# Reviewing nanobody mutations against a Lysobacter AraC family regulator

The surface in question belongs to an AraC family transcriptional regulator from Lysobacter, possibly a single domain of it. It combines strands bearing aromatic and charged side chains with loops rich in aspartate and glutamate. All structures and outcomes described here were computed rather than measured, and real binding may differ.

Target sequence: MDGREDFIELKDLRIPVERAQLHGWLYEDAGGEPRWSIEVSGRAQRFGDGEFVQELSPRFYDETLPLRIGDWRDLEYRDCRFRWQDDEGQGDSLPTLYLCSHLSLPLSELSLGARDGRRFALQWTGLAEANWDEDYGREMPFRIELPIAFVEQEVRFWQRGDDEDVEAAARAILRKRGLSDAHLRYREYRRFRDDPGDEHYRLVRAFFDPVE

Starting nanobody (VHH): QVQLVESGGGSVQAGGSLRLSCAASGSTDSIKAVGWFRQAPGKEREGVAALNIGRGRTYYADSVKGRFTVSLDNAKNTVYLQMNSLKPEDTALYYCAAADSLRGWPLSPLVYDYWGQGTQVTVSA

Predicted starting complex, target first:
């Protein structure tokens, strides 16, 4: 089982997966609800032909899956469908392929199935676009099937003062916004700025690891 | 990493116009959103305008809607903020920001990973 390599299938290519991750994030003033993102990236491949060959790492992602759940363990058995033609009024979800530019997927059908620990059976299919040439850039079928791990919960907020306990504040925000912290272990926090005189010094990112 | 440098600030009379520029350099291929923020003395930093690069969708604070326009020139890696019909209450230090994710409300400073030093806009009565 562990010796098997996972692939992104894109048009006629099978691209070895380099990273496949689910993340939770909660930005205190950005809507205030727990949200979920997915990323699957492939090993760099040569794309194009003739005079315009580039090494590119394809990356499929959606930063804000259309899911309302209160525990990362409840990502089990969830479906997310996106069709570009139907995207008027569809919230924040924007599944995307980055290859040479960021282009939304014309069609995305994503399901998370059975959970095993922090891993979920992912099935992600649809149509992708890239604009590196006319013949290899429109409505390319794609398929990704692999066990994807939930790897991290992030909370961003403004620290009230230099002596405020960042873990306790982050956990209070999680609970206030309806996300269970029972299966999260605090890891660390980071700042965007090192200078206390900078007004963004108090902007902190608290990180948690999943635990069973 | 991404570096952002704002320019185009200055002094103008009420009713006038200014165009701010933000030149981006470094690892810019990861950028998914750009935004403009402002901060007046003694006030909190507020989102002014933002652009989601993937959708081409723009967002504006109610106080500037209809007067300000955000745009992107991909060839120059430059973000613009066209400010028309300026008012004294638009006086502030204006910051350009960029994000390598499309998470959250685009006018929230919490969603942005990179910030410029700011350019001053002063609007006299």
């Amino acid at each position: 089982m562990d010796g098997r390599e996972d692939f992104i299938e894109l048009k006629d290519l099978r691209i070895p997966v380099e990273r496949a991750q689910l993340h939770g994030w909660l930005y205190e003033d950005a809507g205030g609800e727990p949200r979920w993102s997915i990323e699957v990236s492939g090993r760099a491949q040569r794309f194009g032909d003739g005079e315009f060959v580039q090494e590119l790492s394809p990356r499929f992602y959606d930063e804000t899956l259309p899911l309302r759940i209160g525990d990362w363990r409840d990502l089990e058995y969830r479906d997310c469908r996106f069709r570009w033609q139907d995207d008027e009024g569809q919230g924040d979800s924007l599944p995307t392929l980055y290859l040479c530019s960021h282009l939304s997927l014309p069609l995305s059908e994503l399901s998370l199935g059975a959970r095993d620990g922090r891993r979920f059976a992912l099935q992600w299919t649809g149509l992708a676009e890239a604009n590196w040439d006319e013949d290899y850039g429109r409505e390319m079928p794609f398929r990704i099937e692999l066990p994807i791990a939930f790897v991290e919960q992030e909370v961003r907020f403004w620290q009230r003062g230099d002596d405020e306990d960042v873990e306790a504040a982050a956990r209070a925000i999680l609970r206030k916004r309806g996300l269970s912290d029972a299966h999260l272990r605090y890891r660390e926090y980071r700042r965007f700025r090192d200078d206390p005189g900078d007004e963004h010094y108090r902007l902190v990112r608290a990180f948690f690891d999943p635990v069973e | 990493q991404v570096q952002l440098v704002e320019s185009g600030g200055g002094s103008v009379q009420a009713g006038g116009s200014l165009r701010l520029s933000c030149a981006a350099s470094g690892s810019t291929d990861s950028i998914k959103a750009v935004g403009w923020f402002r901060q007046a003395p003694g006030k909190e930093r507020e989102g002014v305008a933002a652009l989601n690069i993937g959708r081409g969708r723009t967002y504006y604070a109610d106080s500037v809607k209809g007067r300000f326009t955000v745009s992107l020139d991909n060839a120059k890696n430059t973000v613009y903020l066209q400010m028309n019909s300026l008012k004294p209450e638009d006086t502030a230090l204006y910051y350009c920001a960029a994000a390598d994710s499309l998470r959250g409300w685009p006018l929230s400073p919490l969603v942005y990973d990179y910030w410029g030093q700011g350019t001053q806009v002063t609007v006299s009565a």

Residues are numbered sequentially along each chain, without an antibody numbering scheme. Each variant was made from the best design so far and compared with it.

## R103Y/Y112L

In the binder's CDR3, Arg103 became tyrosine and Tyr112 became leucine. Their original contacts were unknown, since the starting design could not be placed reliably on the target. Upon R103Y/Y112L, the complex was predicted to form less readily. The variant had no dependable placement either, leaving no contacts to explain the result, and it was dropped.

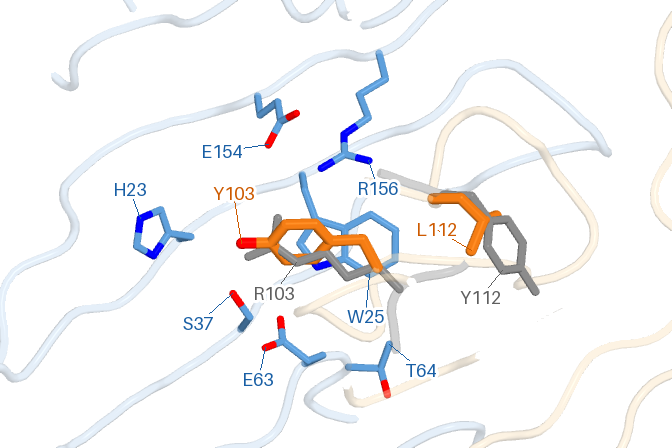
R103Y/Y112L near target Trp25, Glu63 and Arg156, with old side chains in gray, new ones in orange and target residues in blue. Only one of the repeated predictions is pictured each time, with dashes for its possible hydrogen bonds; the description keeps to bonds found in a majority of the models.

## R55N/S108M

Binder Arg55 in CDR2 became asparagine and Ser108 in CDR3 became methionine, again with no known contacts beforehand. The pair weakened the predicted interaction with the target. The binding geometry remained uncertain and offered no explanation, so the starting design stayed.

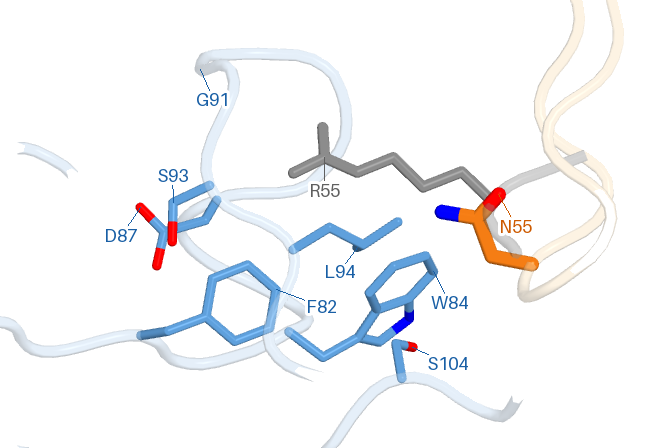
R55N near target Phe82, Trp84 and Asp87.

## K32S/L110F

Binder Lys32 in CDR1 became serine and Leu110 in CDR3 became phenylalanine, neither having had an identifiable partner. For the modelled complex, this was a strongly affinity-enhancing change, and it became the best design so far.

The nanobody now had a defined position. Phe110 nestled against target Tyr27, Glu28, Asp29, Arg156, Phe157, Trp158 and Leu203 and made a backbone hydrogen bond with Arg156, while Ser32 only grazed target His102. A flat, nonpolar ring plausibly anchored the loop among these aromatic neighbours, although the two mutations were not separated.

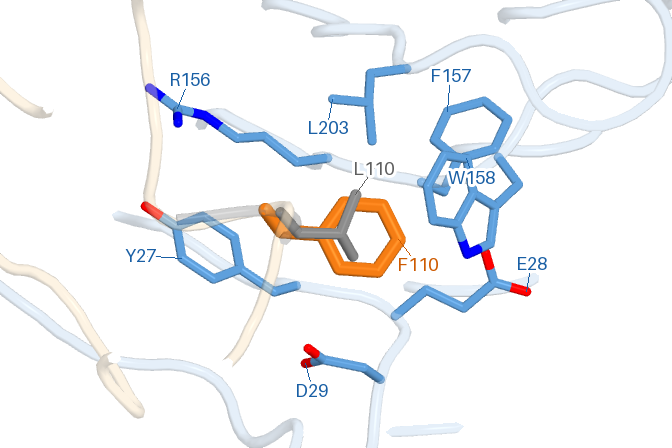
L110F with target Tyr27, Arg156, Phe157, Trp158 and Leu203.

## R57D

This mutation reversed the charge of binder Arg57, a CDR2 residue with no consistent target contact. The variant was predicted to bind about equally and was not kept. Asp57 found no partner either, which probably explains the indifference to charge. Elsewhere, binder Val111 settled against target Tyr27, and binder Trp115 lost contact with target Leu203.

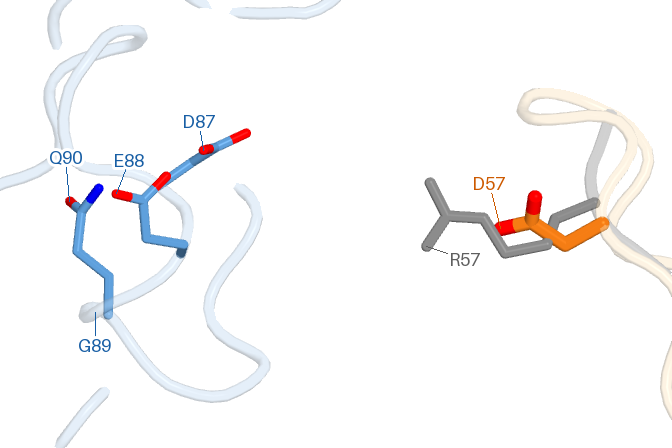
R57D near target Asp87, Glu88 and Gln90.

## R103N/F110H

Binder Arg103 became asparagine and Phe110 became histidine. The arginine had lain against target Trp25, Tyr27 and Glu63, with a salt bridge to Glu63 and a hydrogen bond to Ser37, while Phe110 had occupied the site between target Tyr27 and Trp158. The prediction was a much worse binder, with no reliable placement, and it was discarded. Histidine's smaller, polar ring may have suited that site poorly, but the asparagine could also have contributed.

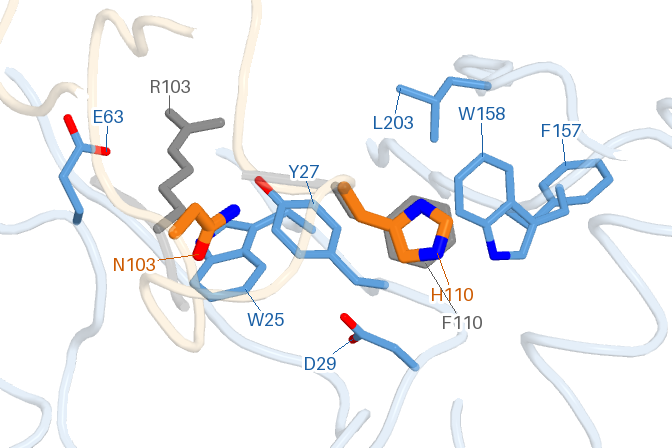
R103N/F110H overlaid on the earlier design's pose, with target Trp25, Tyr27, Glu63 and Trp158.

## R57N/S108T

Binder Arg57, which had no regular partner, became asparagine, and Ser108, hydrogen-bonded to target Asp29, became threonine. Upon R57N/S108T, the complex was predicted to form far less readily. The variant lost its defined position and was dropped. Since position 57 had tolerated aspartate, suspicion fell on Thr108, whose extra methyl group may have crowded the approach to Asp29.

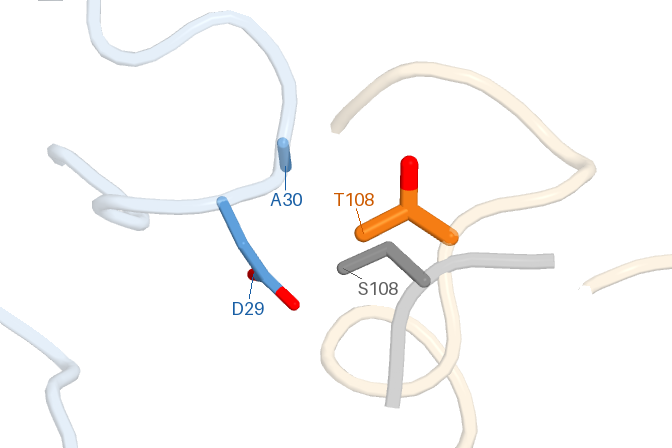
S108T beside target Asp29 and Ala30.

## R103I

Isoleucine replaced binder Arg103, which had touched target Trp25 and Tyr27 and bonded with Glu63 and Ser37. The mutation left the predicted interaction essentially unchanged and was not adopted.

Ile103 rested against target Trp25, Arg35 and Glu63 and made a backbone hydrogen bond with Tyr27, which binder Val111 also now leaned on. These contacts may have offset the missing salt bridge, which appeared dispensable in this background.

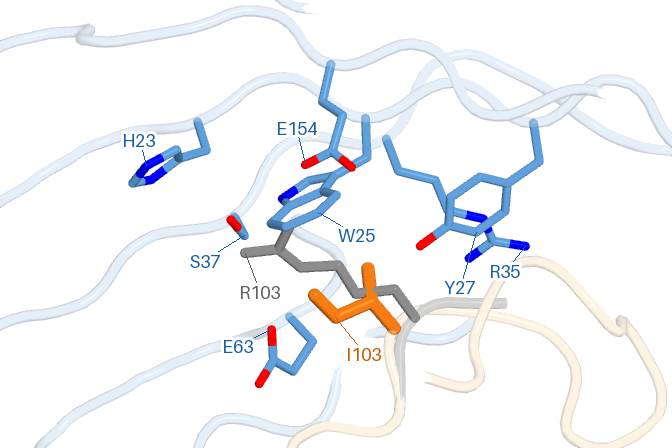
R103I with target Trp25, Tyr27, Arg35 and Glu63.

## R57K

Lysine preserved the positive charge of binder Arg57, which had no lasting contact with the target. In the modelled complex this was an affinity-neutral change, and it was not retained. Lys57 also stayed unengaged, though binder Arg103 gained a backbone hydrogen bond with target Tyr27. As with aspartate, the position seemed to lie outside the working interface.

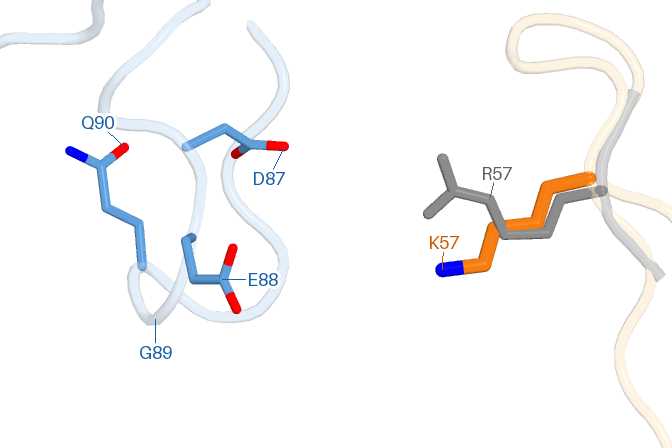
R57K near target Asp87, Glu88 and Gln90.

## I31E/F110Y

Binder Ile31 in CDR1, which had only brushed target His102, became glutamate. Phe110, surrounded by target Tyr27, Trp158 and their neighbours, became tyrosine. The variant was expected to bind far worse and was set aside. It could not be placed with confidence. Either the added negative charge near an acidic target or the added hydroxyl in an enclosed site could have been responsible.

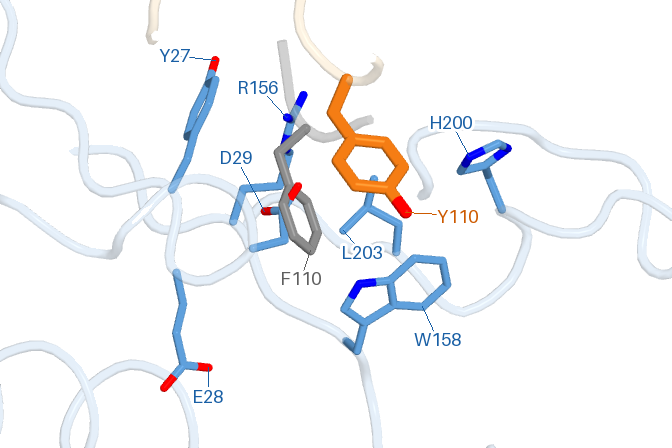
F110Y with target Tyr27, Arg156, Trp158 and Leu203.

## V111E

Glutamate replaced binder Val111, a CDR3 residue in faint contact with target Tyr27 and Arg156. The prediction was a better binder, and it became the best design so far.

Glu111 lay against Tyr27 and hydrogen-bonded to it. The longer side chain and its carboxylate probably supplied a polar contact that valine could not. Binder Arg103 also shifted, exchanging its hydrogen bond to target Ser37 for a backbone one with Thr64 and coming close to the like-charged target Arg156.

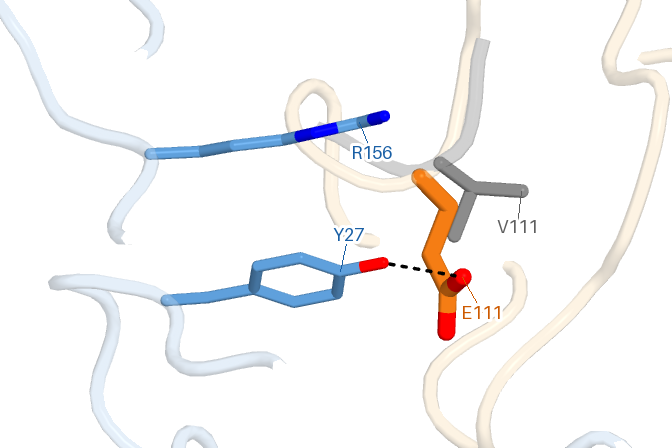
V111E with target Tyr27 and Arg156.

## F110Y

Tyrosine alone replaced binder Phe110, whose contacts ran from target Tyr27 across to Trp158 and Leu203. Upon F110Y, the complex was predicted to form far less readily, and the phenylalanine stayed.

No trustworthy placement remained. A single added hydroxyl was enough, suggesting that the site lacked either room or a hydrogen-bonding partner for it. The same effect could account for I31E/F110Y without involving Glu31.

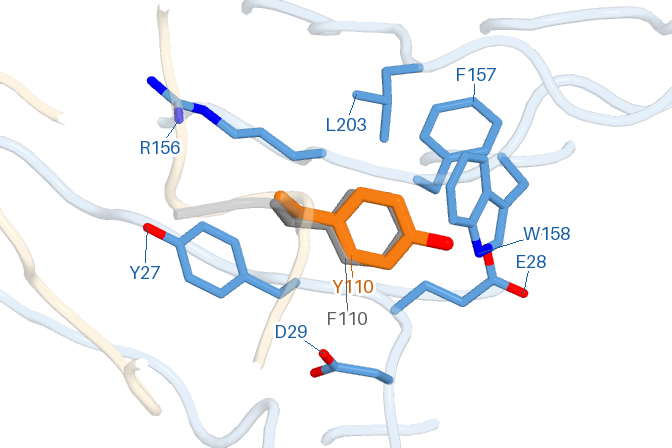
F110Y overlaid on the earlier design's pose, with target Tyr27, Phe157, Trp158 and Leu203.

## R103Q

Glutamine replaced binder Arg103, which now touched target Trp25, formed a salt bridge with Glu63, made a backbone hydrogen bond with Thr64 and sat near Arg156. The mutation greatly weakened the predicted interaction and was not kept.

Gln103 retained the contacts with Trp25, Glu63 and Thr64 but lost the salt bridge, and binder Ser108 came against target Tyr27. Isoleucine had given up that bridge at no apparent cost, so the contacts did not fully explain the drop. Perhaps the positive charge mattered more once Glu111 was present, or isoleucine's nonpolar surface had compensated where glutamine could not.

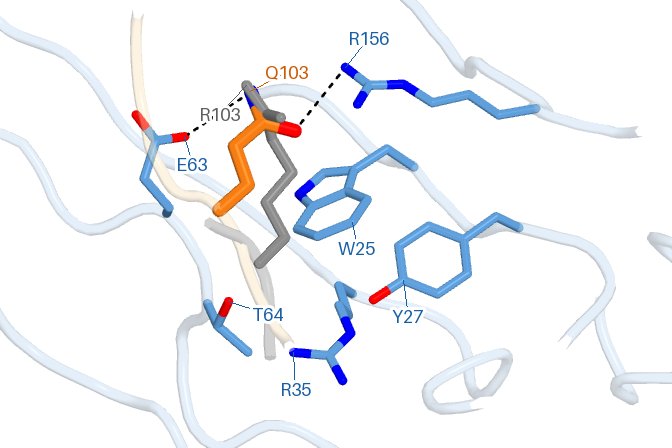
R103Q with target Trp25, Glu63, Thr64 and Arg156.

## S108T/E111D

Binder Ser108, hydrogen-bonded to target Asp29, became threonine, and Glu111, hydrogen-bonded to target Tyr27, became aspartate. For the modelled complex, this was a strongly affinity-reducing change, and it was abandoned. The binder's position became uncertain. Aspartate may have been too short to reach Tyr27, but S108T had now appeared in two poorly faring pairs and could have been the cause by itself.

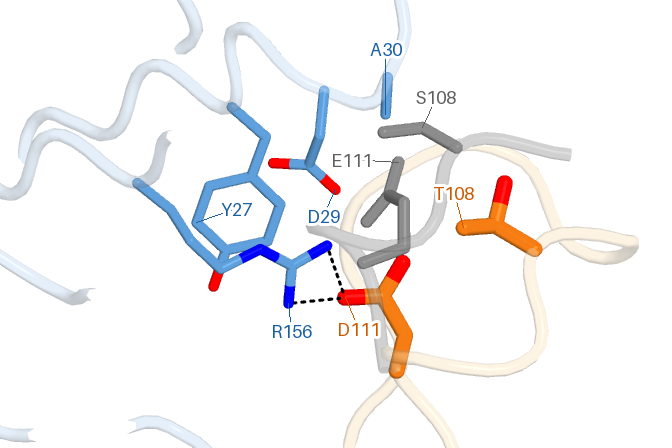
S108T/E111D with target Tyr27, Asp29 and Arg156.

## F110N/Y112F

Binder Phe110, seated between target Tyr27 and Trp158, became asparagine. Tyr112, which had lightly touched target Arg156 and Phe192, became phenylalanine. The variant was predicted to bind much worse and was dropped. It had no dependable binding geometry. Exchanging a well-packed ring for a small amide seemed a likelier cause than removing a peripheral hydroxyl, though neither was tested alone.

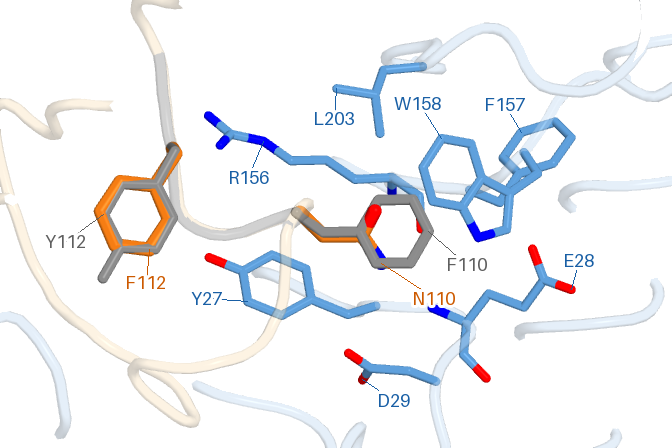
F110N/Y112F overlaid on the earlier design's pose, with target Tyr27, Arg156 and Trp158.

## W105D/F110L

In CDR3, binder Trp105 became aspartate and Phe110 reverted to leucine. The tryptophan had rested on target Gly31 and hydrogen-bonded to its backbone, while Phe110 had filled the site beside target Trp158. The prediction was a far worse binder, and it was not pursued. Like the starting design, which also had Leu110, it could not be placed reliably. Leucine may have filled the site inadequately, and Asp105 may have been repelled by the target's acidic loop.

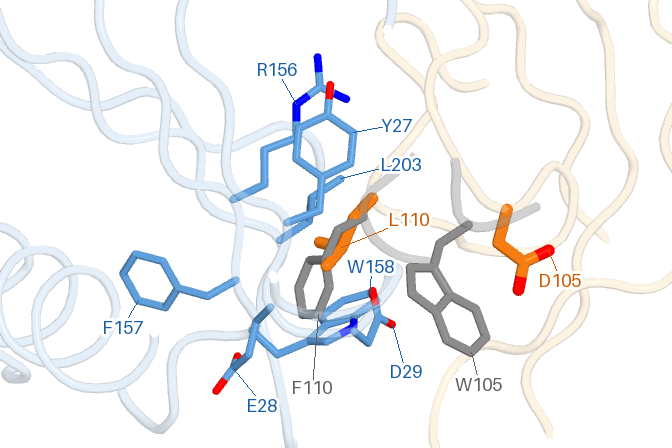
W105D/F110L with target Tyr27, Asp29, Trp158 and Leu203.

## W105L/P106Y

Binder Trp105, in contact with target Gly31, became leucine, and its CDR3 neighbour Pro106, which had no consistent partner, became tyrosine. Upon W105L/P106Y, the complex was predicted to form more readily, and both mutations were kept.

Leu105 lay against target Trp25 and Tyr27, while Tyr106 made no lasting contact. Binder Arg103 regained contact with Tyr27, Glu111 kept its hydrogen bond there but stopped leaning on the ring, and binder Ser101 lost a hydrogen bond to target Glu63. Leucine's nonpolar contact with the aromatic rings may have helped, as may the loop's freedom without proline, but their shares were not resolved.

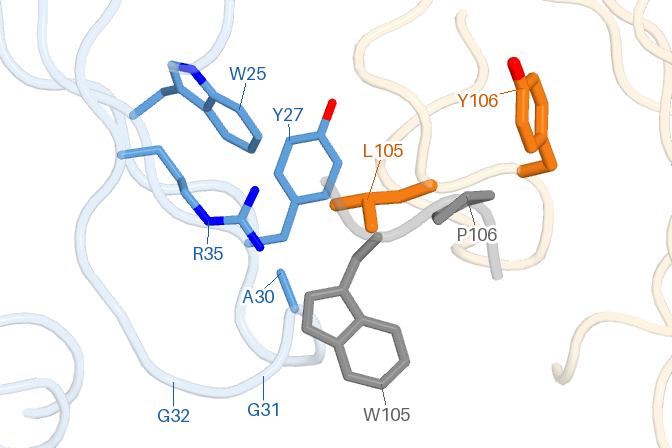
W105L/P106Y with target Trp25, Tyr27 and Gly31.

## The resulting design

The best design overall carried K32S, W105L, P106Y, L110F and V111E. It was predicted to bind far better than the start, with moderate confidence in the modelled interface.

Final sequence: QVQLVESGGGSVQAGGSLRLSCAASGSTDSISAVGWFRQAPGKEREGVAALNIGRGRTYYADSVKGRFTVSLDNAKNTVYLQMNSLKPEDTALYYCAAADSLRGLYLSPFEYDYWGQGTQVTVSA

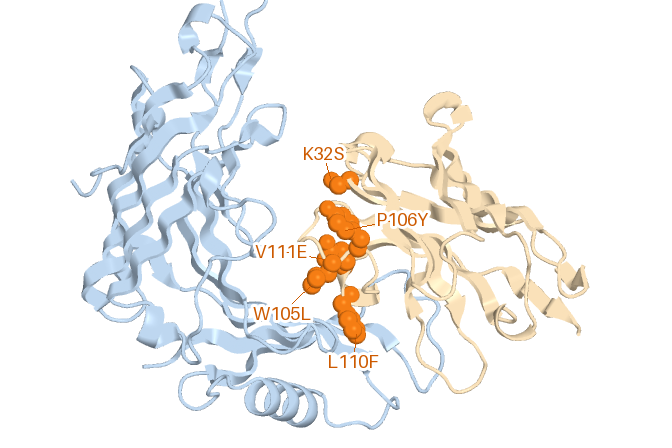
The final complex, with the target in pale blue, the binder in pale orange and side chains that differ from the start as orange spheres.

## What this target wants from a binder

The predictions favored a CDR3 built around phenylalanine at binder position 110, set among target Tyr27, Arg156, Phe157, Trp158 and Leu203. Around it, they favored Glu111 hydrogen-bonded to target Tyr27, a small Ser108 bonded to Asp29, and a nonpolar Leu105, introduced together with Tyr106, against Trp25 and Tyr27. Arginine was the safest choice at 103, ending with salt bridges to target Glu63 and Glu154. Isoleucine was tolerated there but was tried only before Glu111 was introduced.

Unmutated framework residues completed the modelled interface. Binder Glu44 and Arg45 flanked target Trp158 and formed salt bridges with Arg160 and Asp195 respectively, Gln39 hydrogen-bonded to target Asp198, and binder Tyr95 and Trp115 rested on target Pro196.

The predictions argued against replacing Phe110, even with tyrosine, and against glutamine at 103. Threonine at 108 and aspartate at 105 or 111 were also suspect, though seen only in pairs. Changing the charge at position 57 offered no predicted gain.